Engineer: The site on our target, a bacterial UspA domain-containing protein, mixes exposed hydrophobic side chains with polar loops and several acids. How does a 63-residue minibinder cover the greasy part without stranding charges away from water?

The target sequence is: MERILVVMKPANTNFLAGIHALNLAKRISAKVFFLLIFPYPPRQSGPHTEGQDEATLKRGVEGLIDEARSDGITVDYYTAYGNYESELVGFVQEKKVTLLVVENEPGQGNHAQRSKELLDKLHHRINCRIEVVNEKPNAQERKD

The starting binder is: SKRLEFQVAVIDFVRELRRQGASDDEIIRRAKEFVEEYRRRGEVDDDLVKNQKYLVDFFVGRQ

Predicted structure:
């Protein structure tokens, strides 16, 4: 059984990777995890923007999860506070993730260039397959 | 942030139309119009609009 991870952070959140992962999980009867990673130390008490973004992100993820569960998909979400890469690597190992789904980072390069840069960044630390989702997903599925 | 709130609003809009029993085609049409209205008001950038229209296609049309 595939165990699919979608990782998100508030500053660069995109729900497209989550929806892609859920659609795949429906096709292949996989389990999905959403991991929401927030930086630490938390900002001191100040404007509510950081707390608002955490609540807003959770609301969006809960909405996707509710839809997915009604379709029979096994899915949950988790929160972590800390270094993005460290929390991601630890979660992949702890939950025995078999597929990591990420959205390509924003940038001005073409999709293939940005995907390669993202994969290079992650491959030393991640022990599972990685699928990169672009705004138009044709490039990643057709790379060879 | 305004970008994140907009993204969640699009998800909520699709889910509400689905709960009301709207067809997939109607949901896609109405959700893309919802996104376009924000663009016309200058409240969101063009890249986010494009991303959210694509998301609507995946969220609705792949169910």
């Amino acid at each position: 059984m595939e165990r699919i991870l979608v990782v998100m952070k508030p500053a660069n959140t995109n729900f497209l990777a989550g929806i892609h992962a859920l659609n795949l999980a429906k096709r292949i009867s996989a389990k999905v995890f959403f991991l929401l990673i927030f930086p630490y130390p938390p900002r001191q008490s100040g404007p509510h923007t950081e707390g608002q973004d955490e609540a807003t992100l959770k609301r969006g993820v809960e909405g996707l999860i509710d839809e997915a569960r009604s379709d029979g998909i096994t899915v949950d979400y988790y929160t972590a506070y800390g270094n993005y890469e460290s929390e991601l690597v630890g979660f992949v190992q702890e939950k025995k993730v078999t597929l990591l789904v990420v959205e390509n980072e924003p940038g001005q390069g073409n999709h293939a260039q940005r995907s390669k840069e993202l994969l290079d960044k992650l491959h030393h630390r991640i022990n599972c397959r990685i699928e990169v989702v672009n705004e138009k997903p044709n490039a990643q599925e057709r790379k060879d | 942030s305004k970008r994140l709130e907009f993204q969640v609003a699009v998800i909520d809009f699709v889910r509400e139309l689905r709960r009301q029993g709207a067809s997939d085609d109607e949901i896609i049409r109405r959700a893309k119009e919802f996104v376009e209205e924000y663009r016309r008001r200058g409240e969101v950038d063009d890249d986010l609009v494009k991303n959210q229209k694509y998301l609507v296609d995946f969220f609705v049309g792949r169910q």

Analyst: Its first and third helices lie against that surface. Every structure and binding change here is computed, not measured. Each variant is compared with the baseline, the best design so far.

Engineer: Binder Gln7 touches target Phe15 and hydrogen-bonds to the Thr13 backbone, while binder Asp12 forms a salt bridge with target Arg59. With Q7S and D12S, does the binder become less sticky?

Analyst: No, it is predicted to be about equally sticky, so the baseline stays. Ser7 still touches target Phe15, and Ser12 makes no steady contact. The salt bridge seems dispensable here, perhaps because water competes for such charges.

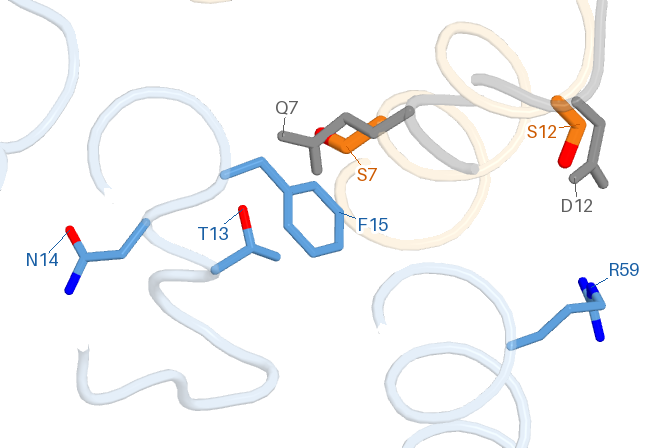
Q7S and D12S near target Thr13, Phe15 and Arg59, with old side chains gray, new ones orange and target residues blue. Each close-up shows one of several predicted models, with close polar atoms joined by dashes; some don't hold up in repeat predictions, and the text doesn't count them.

Engineer: Binder Leu4 rests against target Phe15, Asp53, Thr56 and Leu57, and binder Phe59 against target Ile19, Leu64 and Glu67. Should L4Q with F59I bind worse than the baseline?

Analyst: Yes, far worse in the prediction, with no reliable placement of the binder. One substitution makes a hydrophobic contact polar and the other removes a broad ring; either could be responsible.

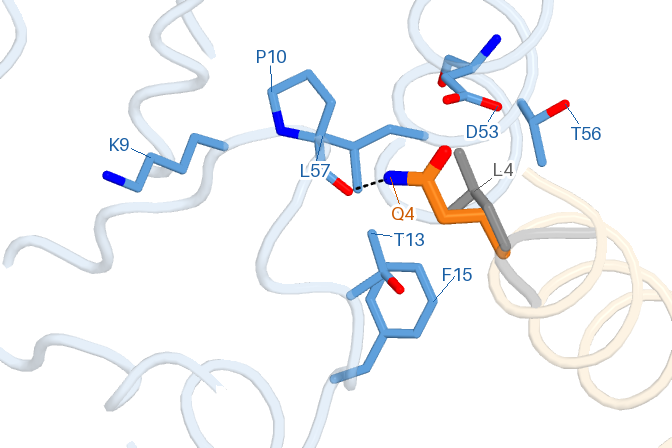
L4Q near target Phe15, Asp53, Thr56 and Leu57.

Engineer: Binder Asp47, in the third helix, has no steady partner. Which direction does affinity move with D47R?

Analyst: Upward, by prediction, and this becomes the baseline. Arg47 reaches target Pro106, Gly107 and Gln108, and binder Asn51 gains a hydrogen bond to target Glu103. A long, positive side chain probably suits this acidic neighborhood better than a short, negative one.

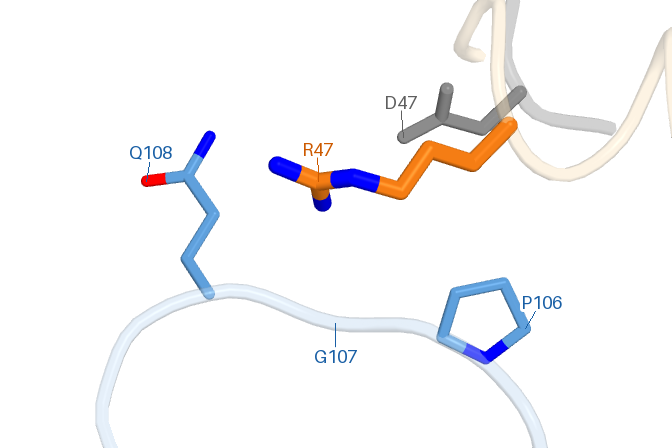
D47R beside target Pro106, Gly107 and Gln108.

Engineer: Binder Asn51 now hydrogen-bonds to target Glu103 and, through backbone, to Glu135. Would you expect N51D to help engagement?

Analyst: No, it should hinder it greatly. Asp51 loses both bonds and touches target Leu16 instead. In this pose, replacing a hydrogen-bond donor with a negative charge near two glutamates is plausibly costly.

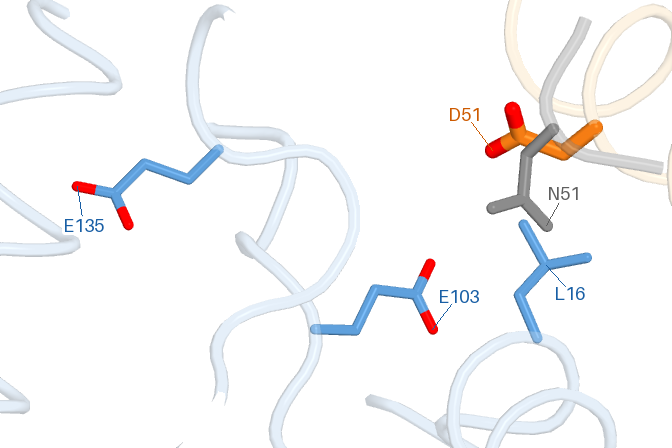
N51D with target Leu16, Glu103 and Glu135.

Engineer: Binder Lys50 grazes target Glu135 and Lys136, and binder Phe58 contacts target Leu16. Do K50L and F58Y make it less sticky?

Analyst: Yes, the model has it less sticky. The binder shifts, with Leu50 brushing target Pro137 and Tyr58 meeting target Ile19. Binder Asn51 loses its bond to target Glu103, which may contribute, but neither substitution can be singled out.

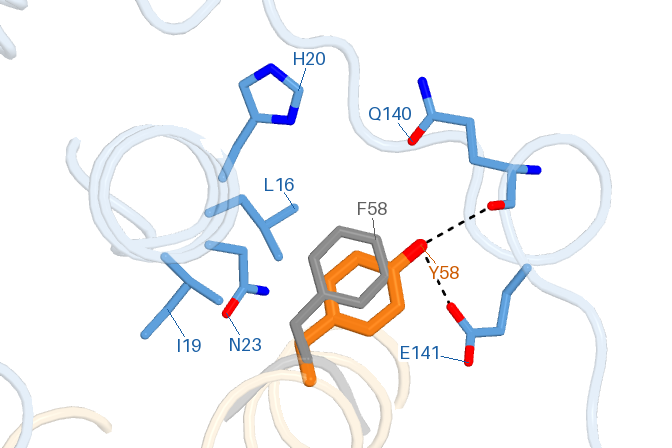
F58Y near target Leu16, Ile19, His20 and Asn23.

Engineer: Binder Gln7 hydrogen-bonds to target Thr13 and touches Phe15, while the binder's terminal Gln63 hydrogen-bonds to target Asp71. Should Q7S with Q63N bind worse?

Analyst: Yes, it is predicted to bind far worse. Both hydrogen bonds disappear, though Ser7 still meets target Phe15. The pose moves, and binder Arg15 loses its salt bridge to target Glu67. The shorter side chains may not reach their partners in this arrangement.

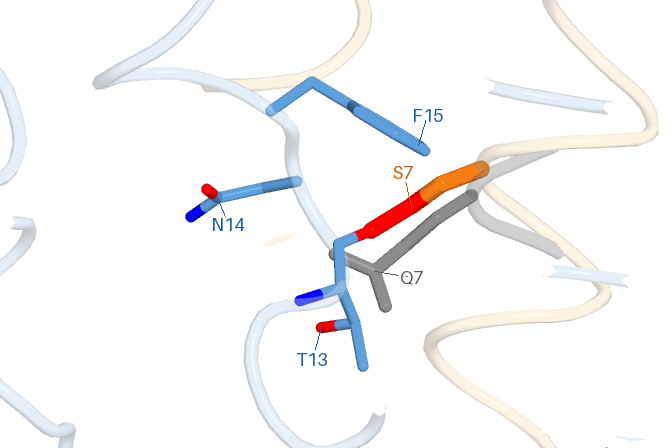
Q7S beside target Thr13, Asn14 and Phe15.

Engineer: Returning to binder Asn51 and its bonds to target Glu103 and Glu135, which way does N51L move affinity?

Analyst: Downward, as modelled. The binder shifts, and Leu51 only skims target Leu16 and Glu135. Like aspartate, leucine has no side-chain donor, which suggests that this baseline depends on the amide.

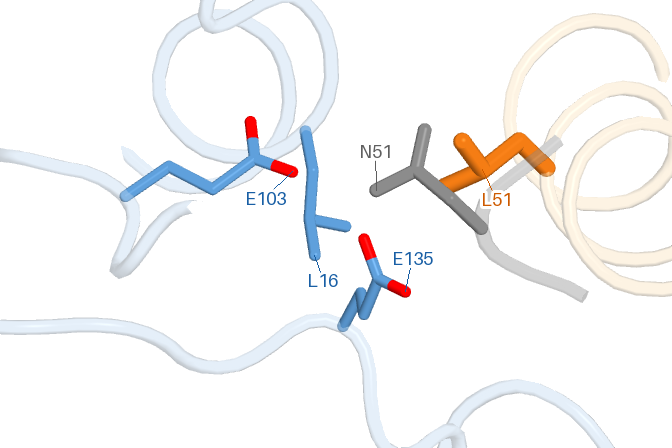
N51L with target Leu16, Glu103 and Glu135.

Engineer: Binder Arg47 lies along target Pro106 to Gln108, and binder Arg62 touches target Asn23 and pairs with Asp71. Would R47M with R62M help?

Analyst: No, they should hinder engagement. Met47 touches target Glu135 and Met62 touches target Asp71, but neither can form a salt bridge. Losing positive charge beside acids is a likely cost, though its division between the positions is unknown.

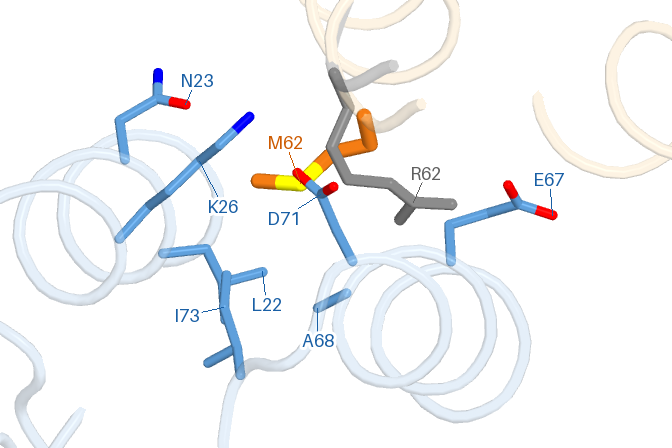
R62M near target Asn23, Glu67 and Asp71, with the old binder laid onto the new pose.

Engineer: Binder Leu4 sits among target Pro10, Asp53, Thr56 and Leu57, and binder Leu55 covers target Phe15, Leu16 and Ile19. Is it less sticky with L4Y and L55I?

Analyst: Yes, far less by prediction, and no trustworthy pose emerges. Tyrosine may be too bulky for its niche, or isoleucine's branching near the backbone may spoil the fit.

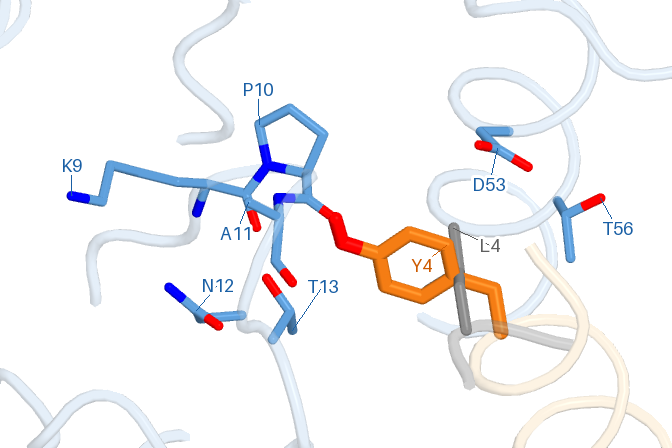
L4Y near target Pro10, Thr13, Asp53 and Thr56.

Engineer: Binder Arg3 has no lasting contact, while binder Gln7 engages target Thr13 and Phe15. Should R3M with Q7Y bind worse?

Analyst: Yes, it should bind much worse. Met3 finds no partner, and Tyr7 touches target Phe15 without bonding to Thr13. Binder Ile11 also comes off target Phe15, so the added ring may crowd the existing packing.

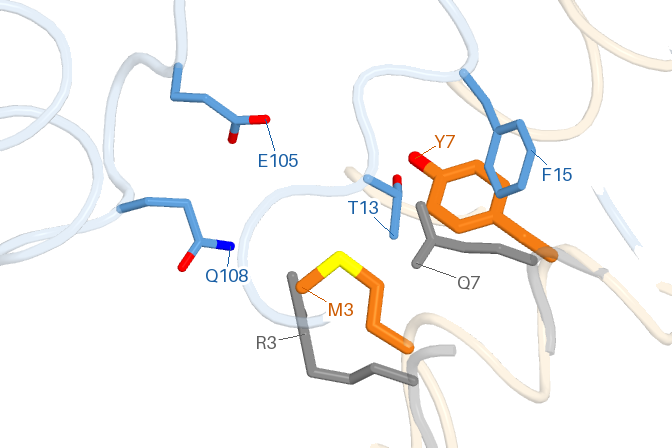
Q7Y and R3M with target Thr13, Phe15, Glu105 and Gln108.

Engineer: Binder Tyr54 lies on target Glu135 and Lys136, bonding to the latter's backbone. Where does affinity go with Y54E plus Q7A, which trims that same Thr13-bonding glutamine?

Analyst: Sharply downward in the prediction. The pose changes, Glu54 forms a salt bridge with target Lys136, and Ala7 keeps only target Phe15. The new charge pair apparently cannot offset the other changes, including a lost ring and lost hydrogen bonds.

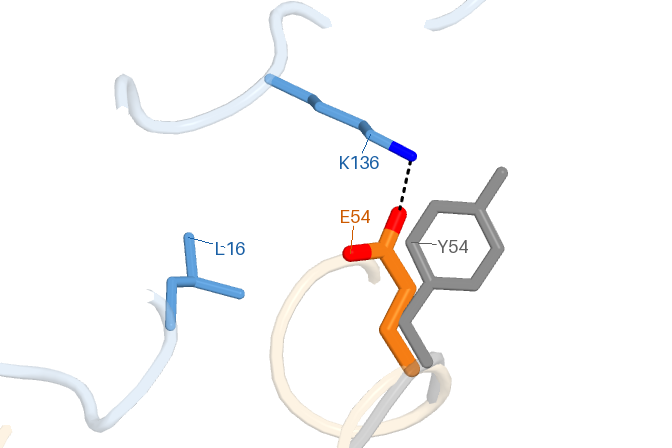
Y54E near target Leu16 and Lys136, with the old binder laid onto the new pose.

Engineer: The backbone of binder Ser1 bonds to target Asp53, and binder Ile11 contacts target Phe15 and Leu64. Would S1Y with I11Y help?

Analyst: No, they are expected to hinder it severely, leaving no credible pose. A backbone bond need not depend on the side chain, so crowding at position 11 is my suspicion, but it is not isolated.

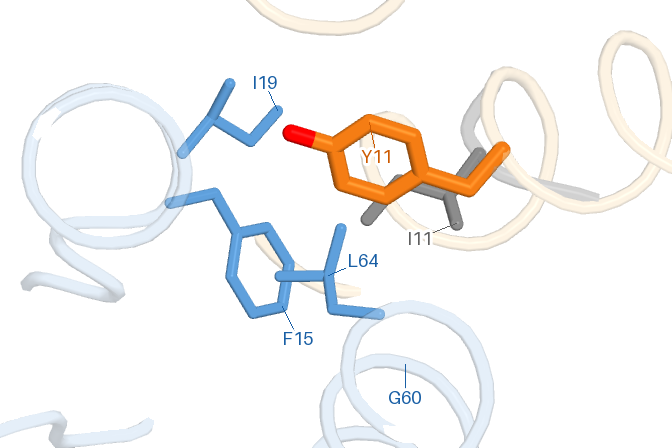
I11Y among target Phe15, Ile19, Gly60 and Leu64, with the variant laid onto the earlier design's pose.

Engineer: Binder Gln7 still engages target Thr13 and Phe15, and binder Lys50 grazes target Glu135 and Lys136. Do Q7S and K50E make it less sticky?

Analyst: Yes, much less, as computed. Ser7 bonds to the target's Thr13 backbone, and Glu50 brushes target Lys136 and Asn138. The binder shifts, losing Arg47's contact with target Pro106 and Asn51's bond to target Glu103. Reversing a charge near target Glu135 may be responsible.

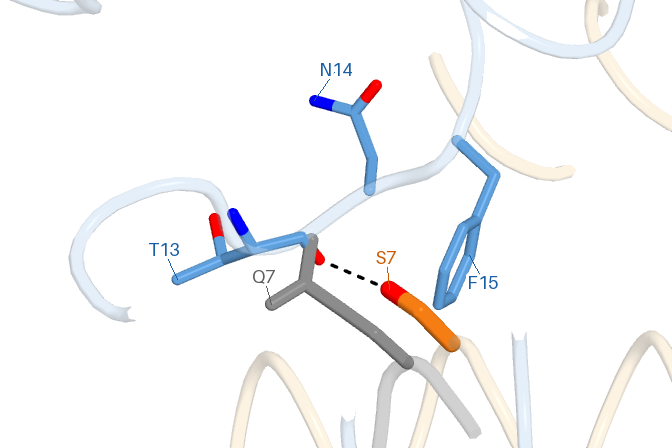
Q7S with target Thr13, Asn14 and Phe15.

Engineer: Binder Arg18 pairs with target Glu67, and binder Asn51 bonds to target Glu103 and Glu135. Should R18K with N51D bind worse?

Analyst: No, it should bind better, and both substitutions enter the baseline. Lys18 keeps the salt bridge, while Asp51 has no steady contact. The binder settles differently, bringing its Ile11 onto target Gly60, Tyr54 onto target Leu16 and Phe58 onto target Ile19.

Since N51D alone is strongly unfavorable, R18K makes the difference in this pairing, though it is untested by itself. The new pose may spare Asp51 the acids, but the contacts do not explain why lysine brings that about.

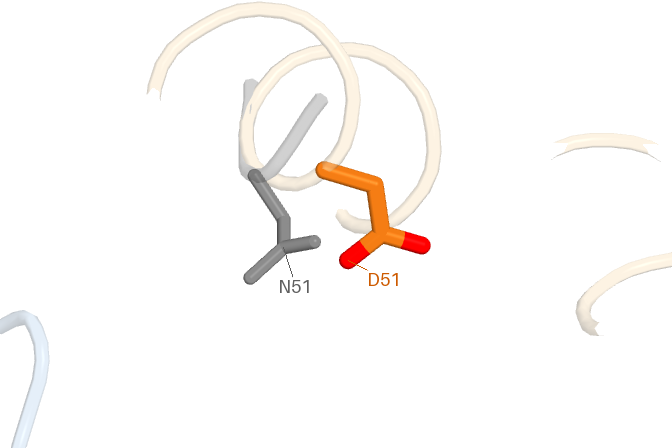
N51D with the old binder laid onto the new pose, and no target residue close enough to draw.

Engineer: In this baseline, binder Lys50 contacts target Glu135, and binder Gln7 retains target Thr13 and Phe15. Which way does affinity move with Q7I and K50Y?

Analyst: Downward, the model predicts. Tyr50 spreads over target Glu135, Lys136 and Ala139, while Ile7 touches target Phe15 without a hydrogen bond. Binder Leu55 trades target Phe15 for Ile19. The extra coverage may not repay the lost bond and positive charge.

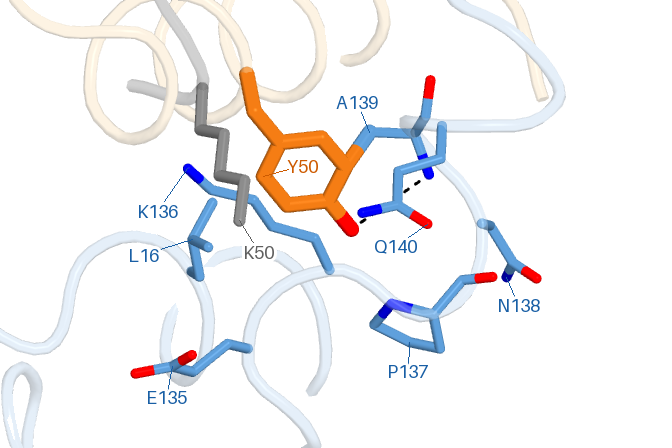
K50Y near target Glu135, Lys136 and Ala139.

Engineer: Binder Ile11 touches target Phe15, Gly60 and Leu64. Binder Phe58 now nestles among target Ile19, Leu22, Leu64, Glu67 and Ala68. Would I11L with F58Y help?

Analyst: No, predicted engagement seems unaffected, and the baseline stays. In a shifted pose, Leu11 keeps target Phe15 and Leu64, while Tyr58 moves to target Leu16, Ile19 and His20, hydrogen-bonding to the histidine. The new contacts may roughly balance those given up.

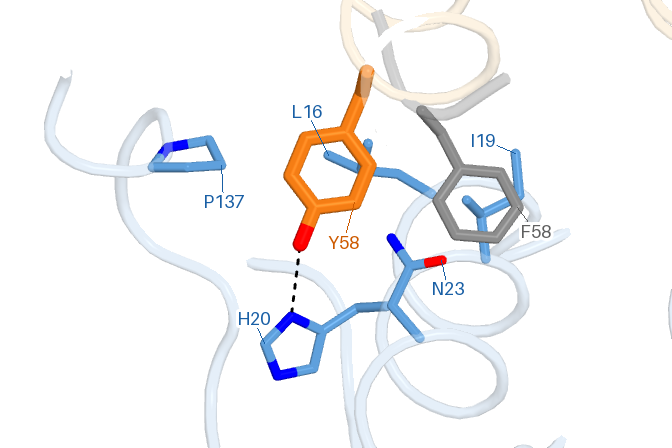
F58Y near target Leu16, Ile19 and His20, with the old binder laid onto the new pose.

Engineer: Binder Gln7 bonds to target Thr13 and touches Phe15, while binder Gln63 now only skims target Asn23. Do Q7S and Q63N make this baseline less sticky?

Analyst: No, it is predicted to become stickier, and both are carried forward. Ser7 bonds to the target's Thr13 backbone, and Asn63 settles against target Asn23. Binder Arg3 gains a bond to target Thr13, and binder Leu4 reaches target Phe15. The same pair fares badly on the earlier baseline, perhaps because there Gln63 has a bond to lose and Ser7 makes none.

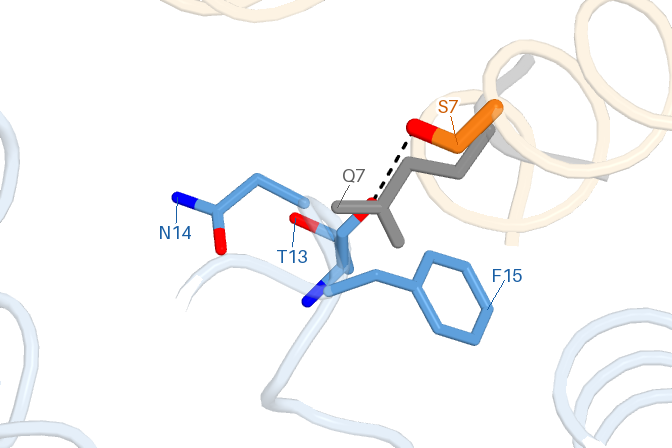
Q7S next to target Thr13, Asn14 and Phe15.

Engineer: Binder Phe58 contacts target Ile19, Leu22, Leu64 and Glu67. Should F58M bind worse?

Analyst: Yes, far worse by prediction. Met58 keeps target Ile19, touches His20 and makes a backbone bond to Asn23, but leaves the other three. With tyrosine tolerated alongside I11L, a broad, rigid ring seems to suit this position better than a flexible chain.

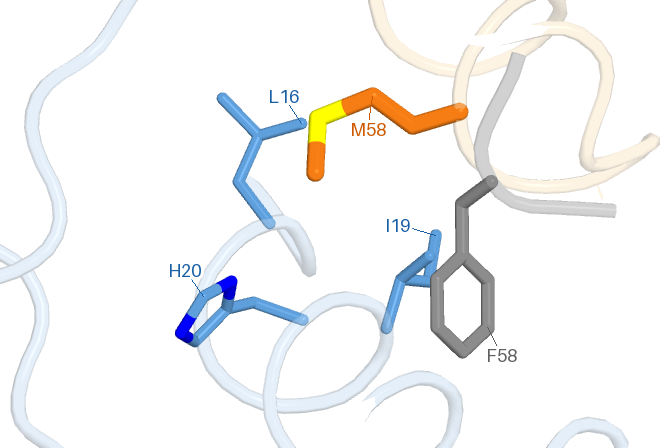
F58M near target Leu16, Ile19 and His20, with the old binder laid onto the new pose.

Engineer: Which design comes out best overall?

Analyst: The one carrying Q7S, R18K, D47R, N51D and Q63N, which has a confidently modelled interface and is predicted to bind far better than the start.

Its sequence is: SKRLEFSVAVIDFVRELKRQGASDDEIIRRAKEFVEEYRRRGEVDDRLVKDQKYLVDFFVGRN

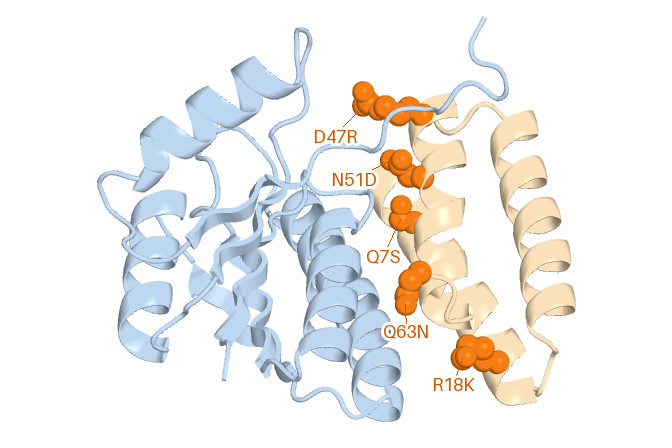
The final complex, with the target pale blue, the binder pale orange and side chains that differ from the start as orange spheres.

Engineer: So what does this target want from a binder?

Analyst: The predictions favor a fitted hydrophobic center. Binder Leu4, Val8, Ile11 and Leu55 surround target Phe15, while binder Phe58 and Phe59 cover target Leu64 and its neighbors, and binder Tyr54 rests on target Leu16 and Lys136. Medium aliphatic side chains appear to suit the first group and rings the second, though only position 58 is tested alone.

Around that center, they favor positive charges facing acids: binder Arg15, Lys18 and Arg47 pair with target Asp66, Glu67 and Glu135, respectively. Position 7 does best with a modest polar side chain bonding to target Thr13. Ser7, Asp51 and Asn63 depend on context, and are favored only in designs that also carry Lys18.

The predictions argue against methionine at binder position 58 and leucine at 51. On the weaker evidence of paired substitutions, they also discourage tyrosine at 4, 7 or 11, acids at 50 or 54, and removing positive charge from the acidic rim.